The surface this nanobody covers takes in the target's N-terminal stretch, a strand near its C-terminus, and the helices and loops beside them. The target is a polymerase nucleotidyl transferase domain-containing protein from Rhodospirillales. Every structure and binding outcome here comes from computer prediction, with nothing measured in the lab.

Target: MHVDKVLPDELLKPLVSALAPKRVILFGSRARGDAHPDSDWDLLVILDDDAPPERLGWRARHEARKGFHRAVDIVACRESAFRARRDIAGTLPFAADSEGIVVYERE

Starting nanobody: EVQLVESGGGLVQTGGSLRLSCTASGSLSSFNSMGWYRQVPGTQYELVAGITSRGITNYEDSVKGRFTISRDNAKNTLYLQMNSLKPEDTGMYYCAGTIRGRPNRSWGQGTQVTVSS

A model of the two together, with the target as the first chain:
């Protein structure tokens, strides 16, 4: 049996450590299967509703990815915001819920 | 570890049909997403059809309207219905999927599809 990874550990592990997410969802071309080798990694990070506001900010996202040298887009939202928008076409939560791959989920 | 086993490949004439099956050693419902990939020897794997946990499907342009991916959780089986087959559909077909909450993608051993003119 053959196994590979849809998301590099050098991106996922530091991201989980830095942001302590409930879930991480890979979406976009790499989730759809039509990515080129140089395509961005598109990630939606779902946080607990009680996560500090700064964890949603650009510094937190920068810190989470700083050791990763390829193009990556990280967007974070609280669980309640994700649930409120997952059925609204045109939003990132909708896209992630529709085509995304859950690559990490807290027990 | 979940194993995936494909079946249903074979030799068919142009215009014919085949139905590929993929069974999982664990529950198929634990897979976040699944898909069928194909490879012609000496080439890259290409996604033929995918299906998400919500049932959203996607297809390579060359197979749209001819192939249908589906999932039957009661039978623990992923299917690819292949109609109007063409010689360019010839290749080794693999079932692959990710388990929710992990970045790993598991692959089956493959089943050969050969379409004669």
């Amino acid at each position: 049996m053959h196994v590979d990874k849809v998301l590099p550990d050098e991106l996922l592990k530091p991201l989980v450590s830095a942001l302590a997410p409930k879930r991480v969802i890979l979406f976009g071309s790499r989730a759809r299967g039509d990515a080129h080798p140089d395509s961005d990694w598109d990630l939606l990070v779902i946080l607990d509703d009680d996560a500090p506001p700064e964890r949603l900010g650009w510094r937190a996202r920068h810190e989470a990815r700083k050791g990763f040298h390829r193009a990556v887009d990280i967007v974070a939202c609280r669980e309640s915001a994700f649930r409120a928008r997952r059925d609204i076409a045109g939003t990132l939560p909708f896209a992630a819920d529709s085509e995304g791959i859950v690559v990490y989920e807290r027990e | 570890e979940v194993q995936l086993v494909e079946s249903g490949g074979g030799l068919v004439q142009t215009g014919g049909s085949l139905r590929l099956s993929c069974t999982a050693s664990g529950s198929l419902s634990s897979f976040n997403s699944m898909g069928w990939y194909r490879q012609v020897p000496g080439t890259q794997y290409e996604l033929v059809a995918g299906i998400t946990s919500r049932g959203i499907t996607n297809y390579e342009d060359s197979v749209k309207g001819r192939f249908t991916i589906s999932r039957d959780n009661a039978k623990n089986t992923l299917y690819l219905q292949m109609n109007s087959l063409k010689p360019e559909d010839t290749g080794m077909y693999y079932c692959a999927g990710t388990i929710r909450g992990r970045p790993n993608r598991s692959w089956g051993q493959g089943t050969q599809v050969t379409v004669s003119s």

Numbering runs sequentially along each chain, not by an antibody scheme. Residues belong to the nanobody unless marked as the target's. Each mutant is built on and compared with the baseline, the best design so far.

What happens with lysine in place of Arg102 and proline in place of Asn104, both in CDR3?

Prediction: Computed binding drops sharply, and the mutant finds no reliable pose. Arg102 only grazes the target, while Asn104 rests on target Val3 and Lys5. Its neighbors pair backbone to backbone with the target, an arrangement proline may distort.

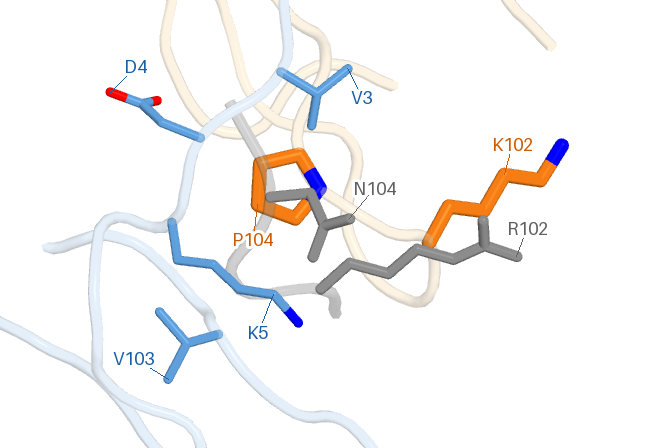
Pro104 and Lys102 overlaid on the baseline pose near target Val3, Asp4, Lys5 and Val103, with old side chains gray, new ones orange and target residues blue. Each close-up shows one of several predicted models, with close polar atoms joined by dashes; the discussion ignores those that don't recur across predictions.

How about histidine in place of Asn32 in CDR1 and tyrosine in place of Ile56 in CDR2?

Prediction: Computed binding goes up, making this the baseline. His32 still lies against target Ile101 and Val102, though without asparagine's hydrogen bond to the latter's backbone. Tyr56 settles onto target Ser98, which isoleucine hardly reaches, so the broader ring may be helping.

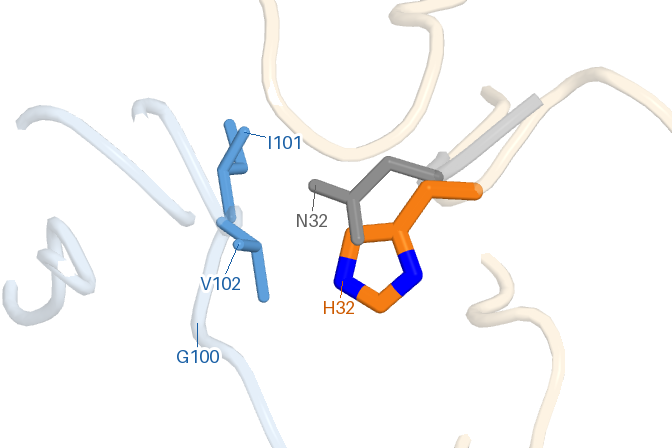
Histidine in place of Asn32, beside target Gly100, Ile101 and Val102.

Next, what of arginine in place of Ser33, lysine in place of Arg102 and phenylalanine in place of Ser106?

Prediction: The calculation favors the trio, and all three carry forward. The long Arg33 reaches from CDR1 to hydrogen-bond with the backbone of target Ala31 and Glu99, and leans on target Ile101. Phe106 covers target Val3, which serine only brushes. Lys102 remains peripheral, and its presence here points to proline as the first mutant's likelier problem.

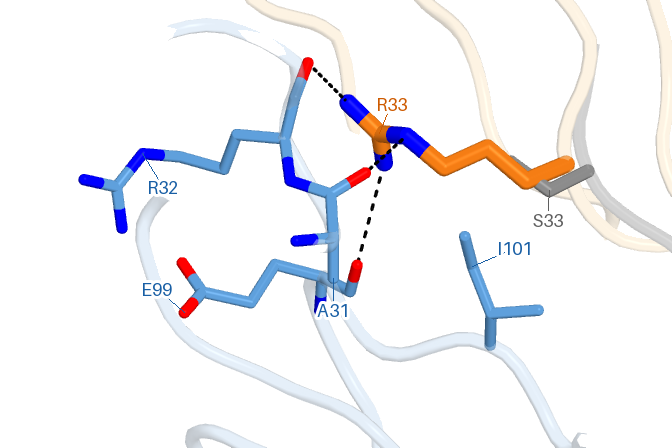
Arginine in place of Ser33, with target Ala31, Arg32, Glu99 and Ile101.

What comes of arginine in place of Gly101 and alanine in place of Pro103?

Prediction: This pair is strongly disfavored by the calculation. Both CDR3 positions keep their backbone hydrogen bonds, Arg101 adds a salt bridge to target Glu105, and Ala103 trades target Leu12 for target Val103. These contacts do not explain the drop, though the loop may need glycine's flexibility.

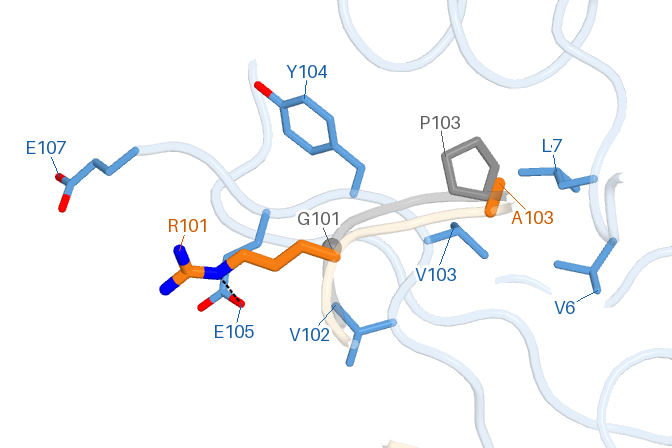
Ala103 and Arg101, with target Val6, Leu7 and Val102 through Glu105.

And methionine in place of Phe31, with valine in place of Pro103?

Prediction: Computed binding rises, and the baseline takes both. Neither residue at 31 holds a lasting contact. Val103 keeps the backbone bond to target Val6 and exchanges target Leu12 for target Lys5 and Val103, plausibly because a branched side chain suits strand-like pairing. His32 also gains a hydrogen bond to the backbone of target Val102.

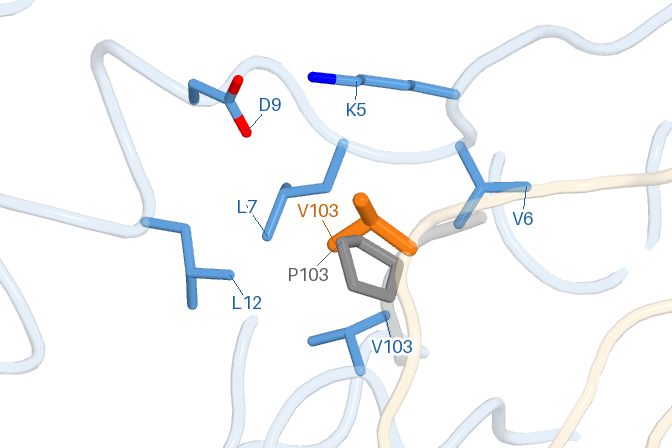
Valine in place of Pro103, among target Lys5, Val6, Leu7, Leu12 and Val103.

How does CDR3 respond to leucine in place of Thr98, methionine in place of Ile99 and tyrosine in place of Phe106?

Prediction: Computed binding goes down. Leu98 adds contact with target Val6, Tyr106 adds target Met1, and position 99 stays marginal. However, Gln3 leaves target Met1 and Asn58 leaves target Arg32, so local gains may come at a cost elsewhere.

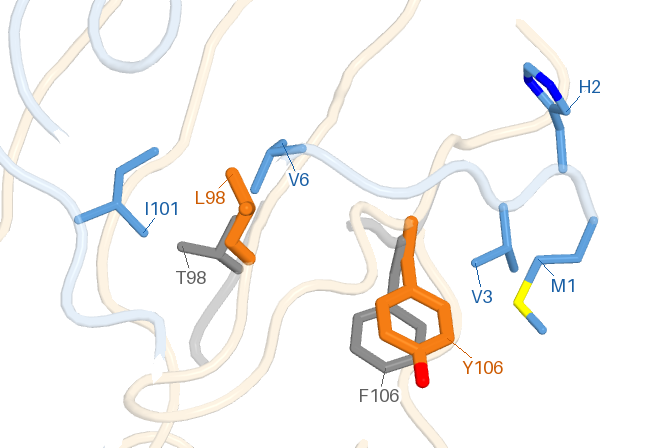
Tyr106 and Leu98, with target Met1, His2, Val3, Val6 and Ile101.

What about lysine in place of Asn58 and leucine in place of Val103?

Prediction: The calculation strongly disfavors this mutant and yields no dependable pose. In the baseline, Asn58 in CDR2 touches target Arg32 and hydrogen-bonds to its backbone. Lysine would put a positive charge beside that arginine, and leucine may fit the site at 103 poorly. Either could be responsible.

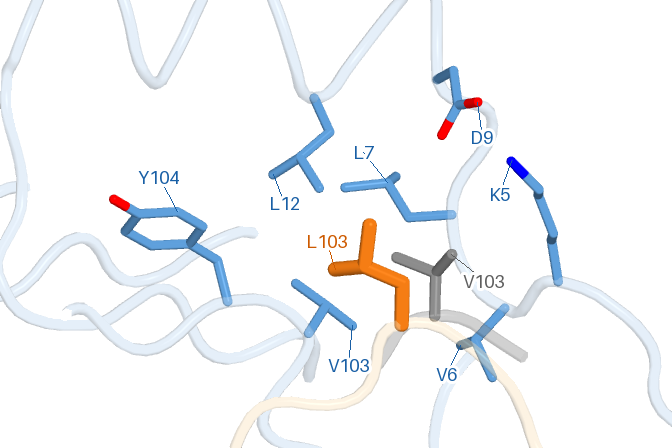
Leucine in place of Val103, near target Lys5, Val6, Leu7 and Val103.

What follows from tyrosine in place of Arg33 and tryptophan in place of Tyr56?

Prediction: Computed binding falls steeply. Tyr33 touches target Arg32 and Glu99 but makes none of arginine's hydrogen bonds, and Trp56 has no stable contact. The nanobody shifts, pulling His32 off target Ile101 and Val102, and the new contacts it finds apparently fail to compensate.

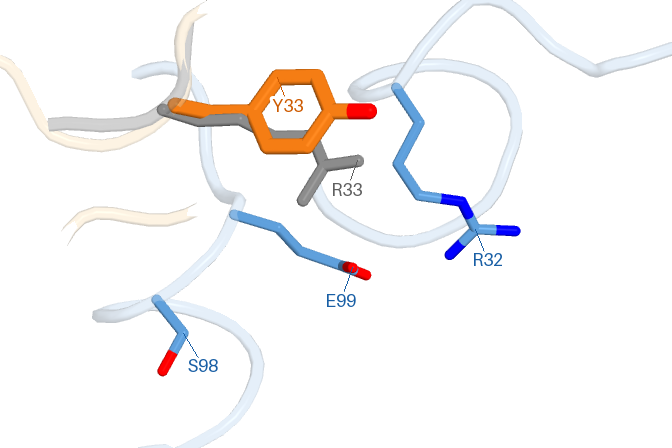
Tyrosine in place of Arg33 near target Arg32, Ser98 and Glu99, with the baseline overlaid on the mutant's pose.

How does aspartate in place of Asn58 fare with isoleucine in place of Val103?

Prediction: The pair is disfavored by the calculation. Despite its complementary charge, Asp58 scarcely meets target Arg32 and loses the backbone hydrogen bond. Ile103 retains valine's contacts and adds target Leu7, but His32 loses its bond to target Val102. The missing hydrogen bonds may outweigh the extra packing.

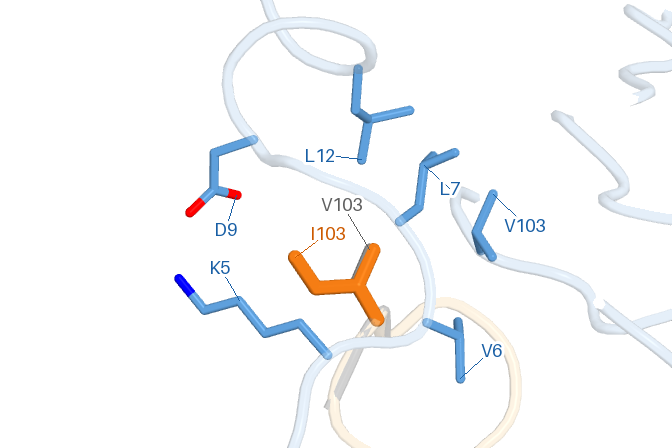
Isoleucine in place of Val103, near target Lys5, Val6, Leu7 and Val103.

What is the effect of glycine in place of Thr52, tyrosine in place of Arg100 and leucine in place of Asn104?

Prediction: Up goes computed binding, and this becomes the baseline. Arg100 forms a salt bridge with target Glu105 but sits near the positive target Arg23. Tyr100 removes that likely repulsion while hydrogen-bonding to the glutamate and staying on target Val102. Leu104 covers target Lys5 as well as Val3. Gly52 gives up a hydrogen bond to target Ser98, while Tyr56 gains target Phe94. The individual contributions cannot be separated.

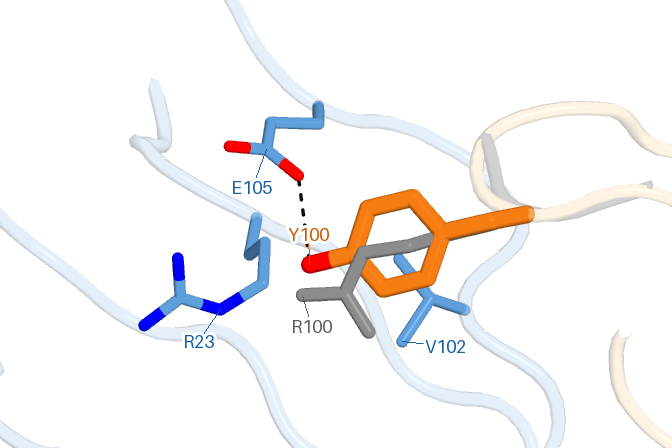
Tyrosine in place of Arg100, with target Arg23, Val102 and Glu105.

What do histidine in place of Arg54, isoleucine in place of Leu104 and lysine in place of Arg105 do?

Prediction: Computed binding plunges, with no trustworthy pose. In the baseline, Arg54 forms salt bridges with target Asp87 and Asp97, and Arg105 with target Asp4. Histidine is shorter and mostly neutral, and lysine lacks arginine's forked tip, so both anchors may weaken. Isoleucine could also disturb packing on target Val3 and Lys5.

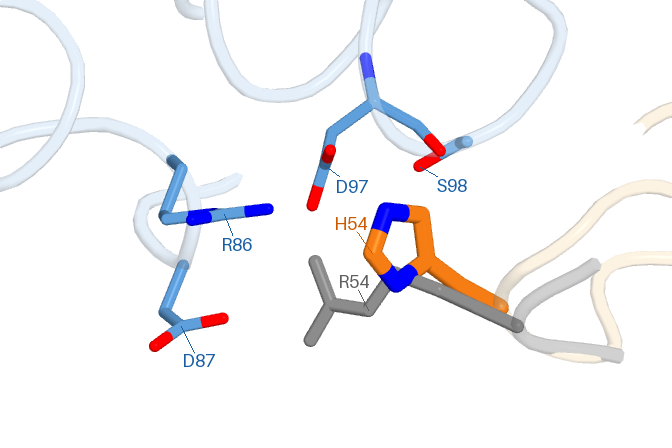
Histidine in place of Arg54, overlaid on the baseline pose near target Arg86, Asp87, Asp97 and Ser98.

How about threonine in place of Tyr56, arginine in place of Tyr100 and tyrosine in place of Gly101?

Prediction: The calculation weighs heavily against these. Thr56 loses target Phe94, and Arg100 only skims target Val102. Tyr101 takes over the contacts with target Val102 and Glu105, but supplying them from the neighboring position does not seem to be enough.

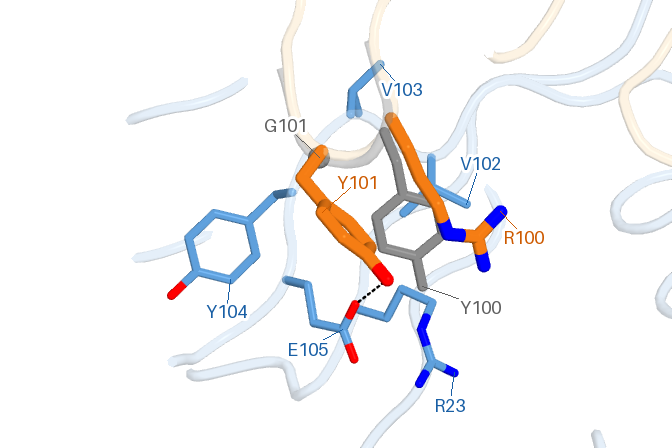
Tyr101 and Arg100, with target Arg23 and Val102 through Glu105.

What happens with tryptophan in place of Thr98 and asparagine in place of Gly101?

Prediction: There is a large fall in computed binding. Trp98 adds target Val6 and Asn101 reaches target Tyr104 and Glu105, but framework Trp107 stops packing against target Asp4. The added bulk may unsettle CDR3, although the contacts give no clear cause.

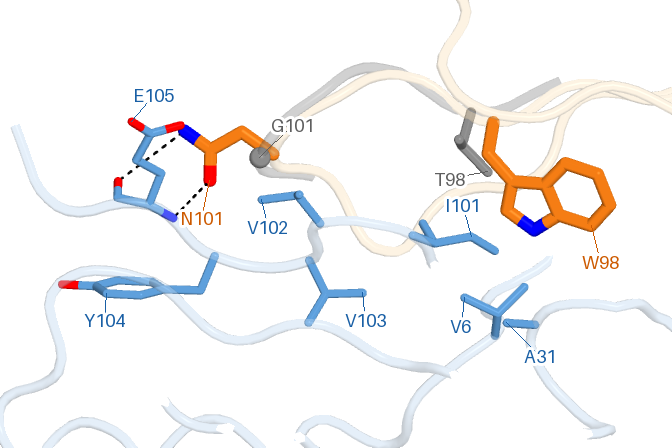
Asn101 and Trp98, with target Val6, Ala31 and Ile101 through Glu105.

And aspartate in place of Asn58, glutamate in place of Tyr100 and phenylalanine in place of Leu104?

Prediction: Computed binding declines. Glu100 replaces a hydrogen bond to target Glu105 with a probable charge repulsion. Asp58 again hardly reaches target Arg32, while Phe104 keeps leucine's partners. Target Asp4 also loses its salt bridge with Arg105 and its packing with Trp107.

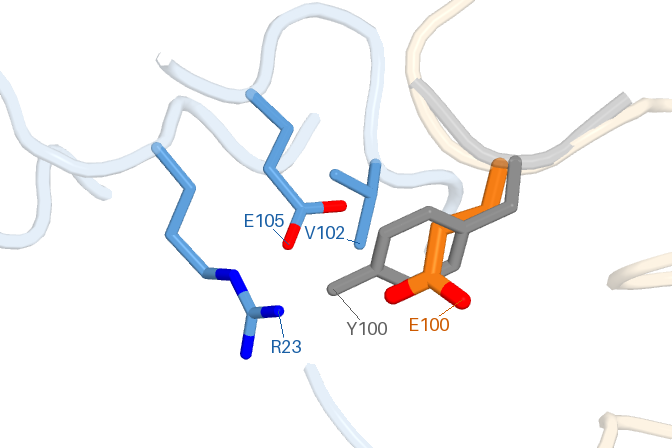
Glutamate in place of Tyr100, with target Arg23, Val102 and Glu105.

What comes of glutamate in place of Arg54 and valine in place of Arg105?

Prediction: The mutant is heavily disfavored by the calculation, and no convincing pose emerges. Glutamate would face target Asp87 and Asp97 with their own charge, and valine cannot form a salt bridge with target Asp4. Those acids seem to matter more than the positive target Arg86 near position 54.

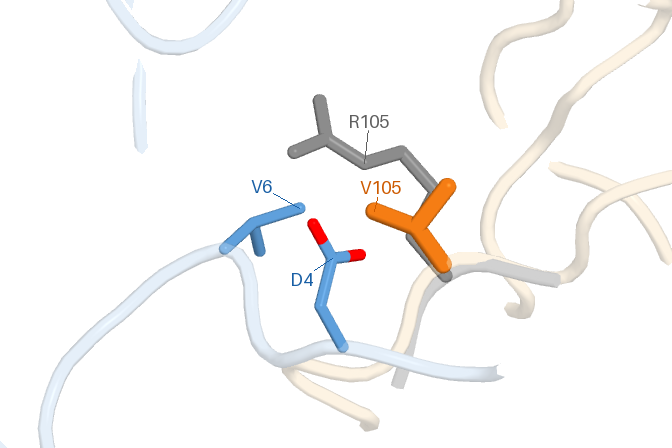
Valine in place of Arg105, overlaid on the baseline pose near target Asp4 and Val6.

What about lysine in place of Arg33 and tryptophan in place of Leu104?

Prediction: Computed binding goes far down. Lys33 keeps the charge but loses the hydrogen bonds to target Ala31 and Glu99, suggesting that arginine's multiple donors matter. Trp104, perhaps too bulky, fails to stay on target Val3 and Lys5.

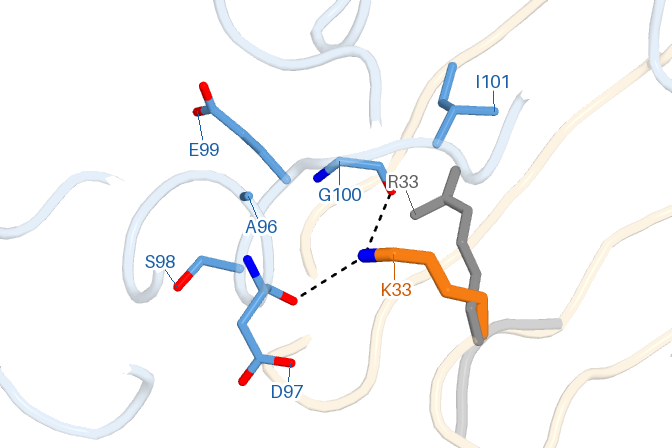
Lysine in place of Arg33 near target Ala96 through Ile101, with the baseline overlaid on the mutant's pose.

How does threonine in place of Gly101 fare with phenylalanine in place of Leu104?

Prediction: The calculation disfavors the combination. Thr101 keeps the backbone bond to target Val102 and adds contact with target Glu105, while Phe104 has the same partners as leucine. The contacts leave the decline unexplained.

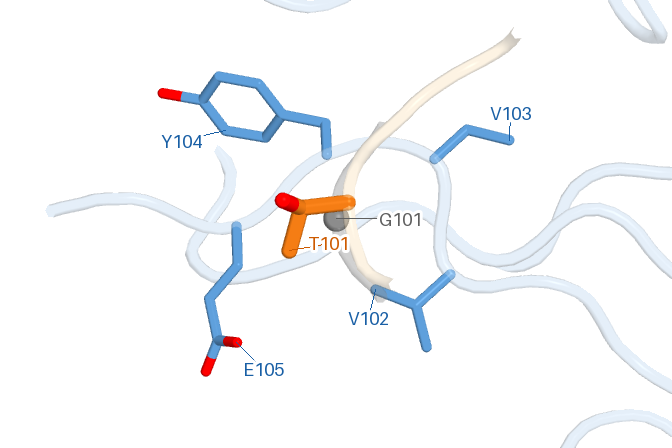
Threonine in place of Gly101, with target Val102 through Glu105.

The best design is therefore the baseline that introduced Gly52, Tyr100 and Leu104, which also carries Met31, His32, Arg33, Tyr56, Lys102, Val103 and Phe106. Its computed binding is far above the starting nanobody's, and its interface is modelled with confidence.

Final nanobody: EVQLVESGGGLVQTGGSLRLSCTASGSLSSMHRMGWYRQVPGTQYELVAGIGSRGYTNYEDSVKGRFTISRDNAKNTLYLQMNSLKPEDTGMYYCAGTIYGKVLRFWGQGTQVTVSS

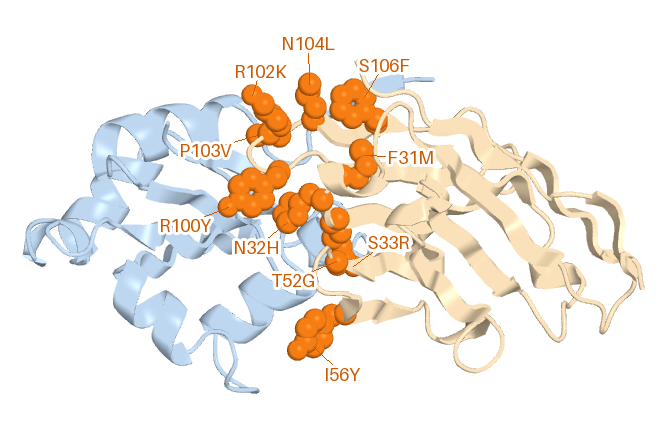
The final complex, with the target pale blue, the nanobody pale orange and side chains that differ from the start as orange spheres.

For this target, the predictions favor a CDR3 that pairs its backbone at 101, 103, 105 and 107 with target Val102, Val6, Asp4 and His2. Along it, they prefer glycine at 101, a compact valine at 103, and leucine at 104 and phenylalanine at 106 to cover target Val3. Arginines suit 54 and 105, which face target aspartates, and 33, which bonds to the target's backbone. Tyrosine suits 56, against target Phe94 and Ser98, and 100, near the opposite charges of target Arg23 and Glu105. His32 and Thr98 cover target Ile101, and a neutral Asn58 meets target Arg32.

The calculation disfavors mutants that replace those three arginines, add any tested side chain at 101, enlarge 98, put a charge at 58 or an acid at 100, or place proline or an aromatic ring at 104. Because substitutions always come in groups, these preferences are inferences, firmest where several mutants agree.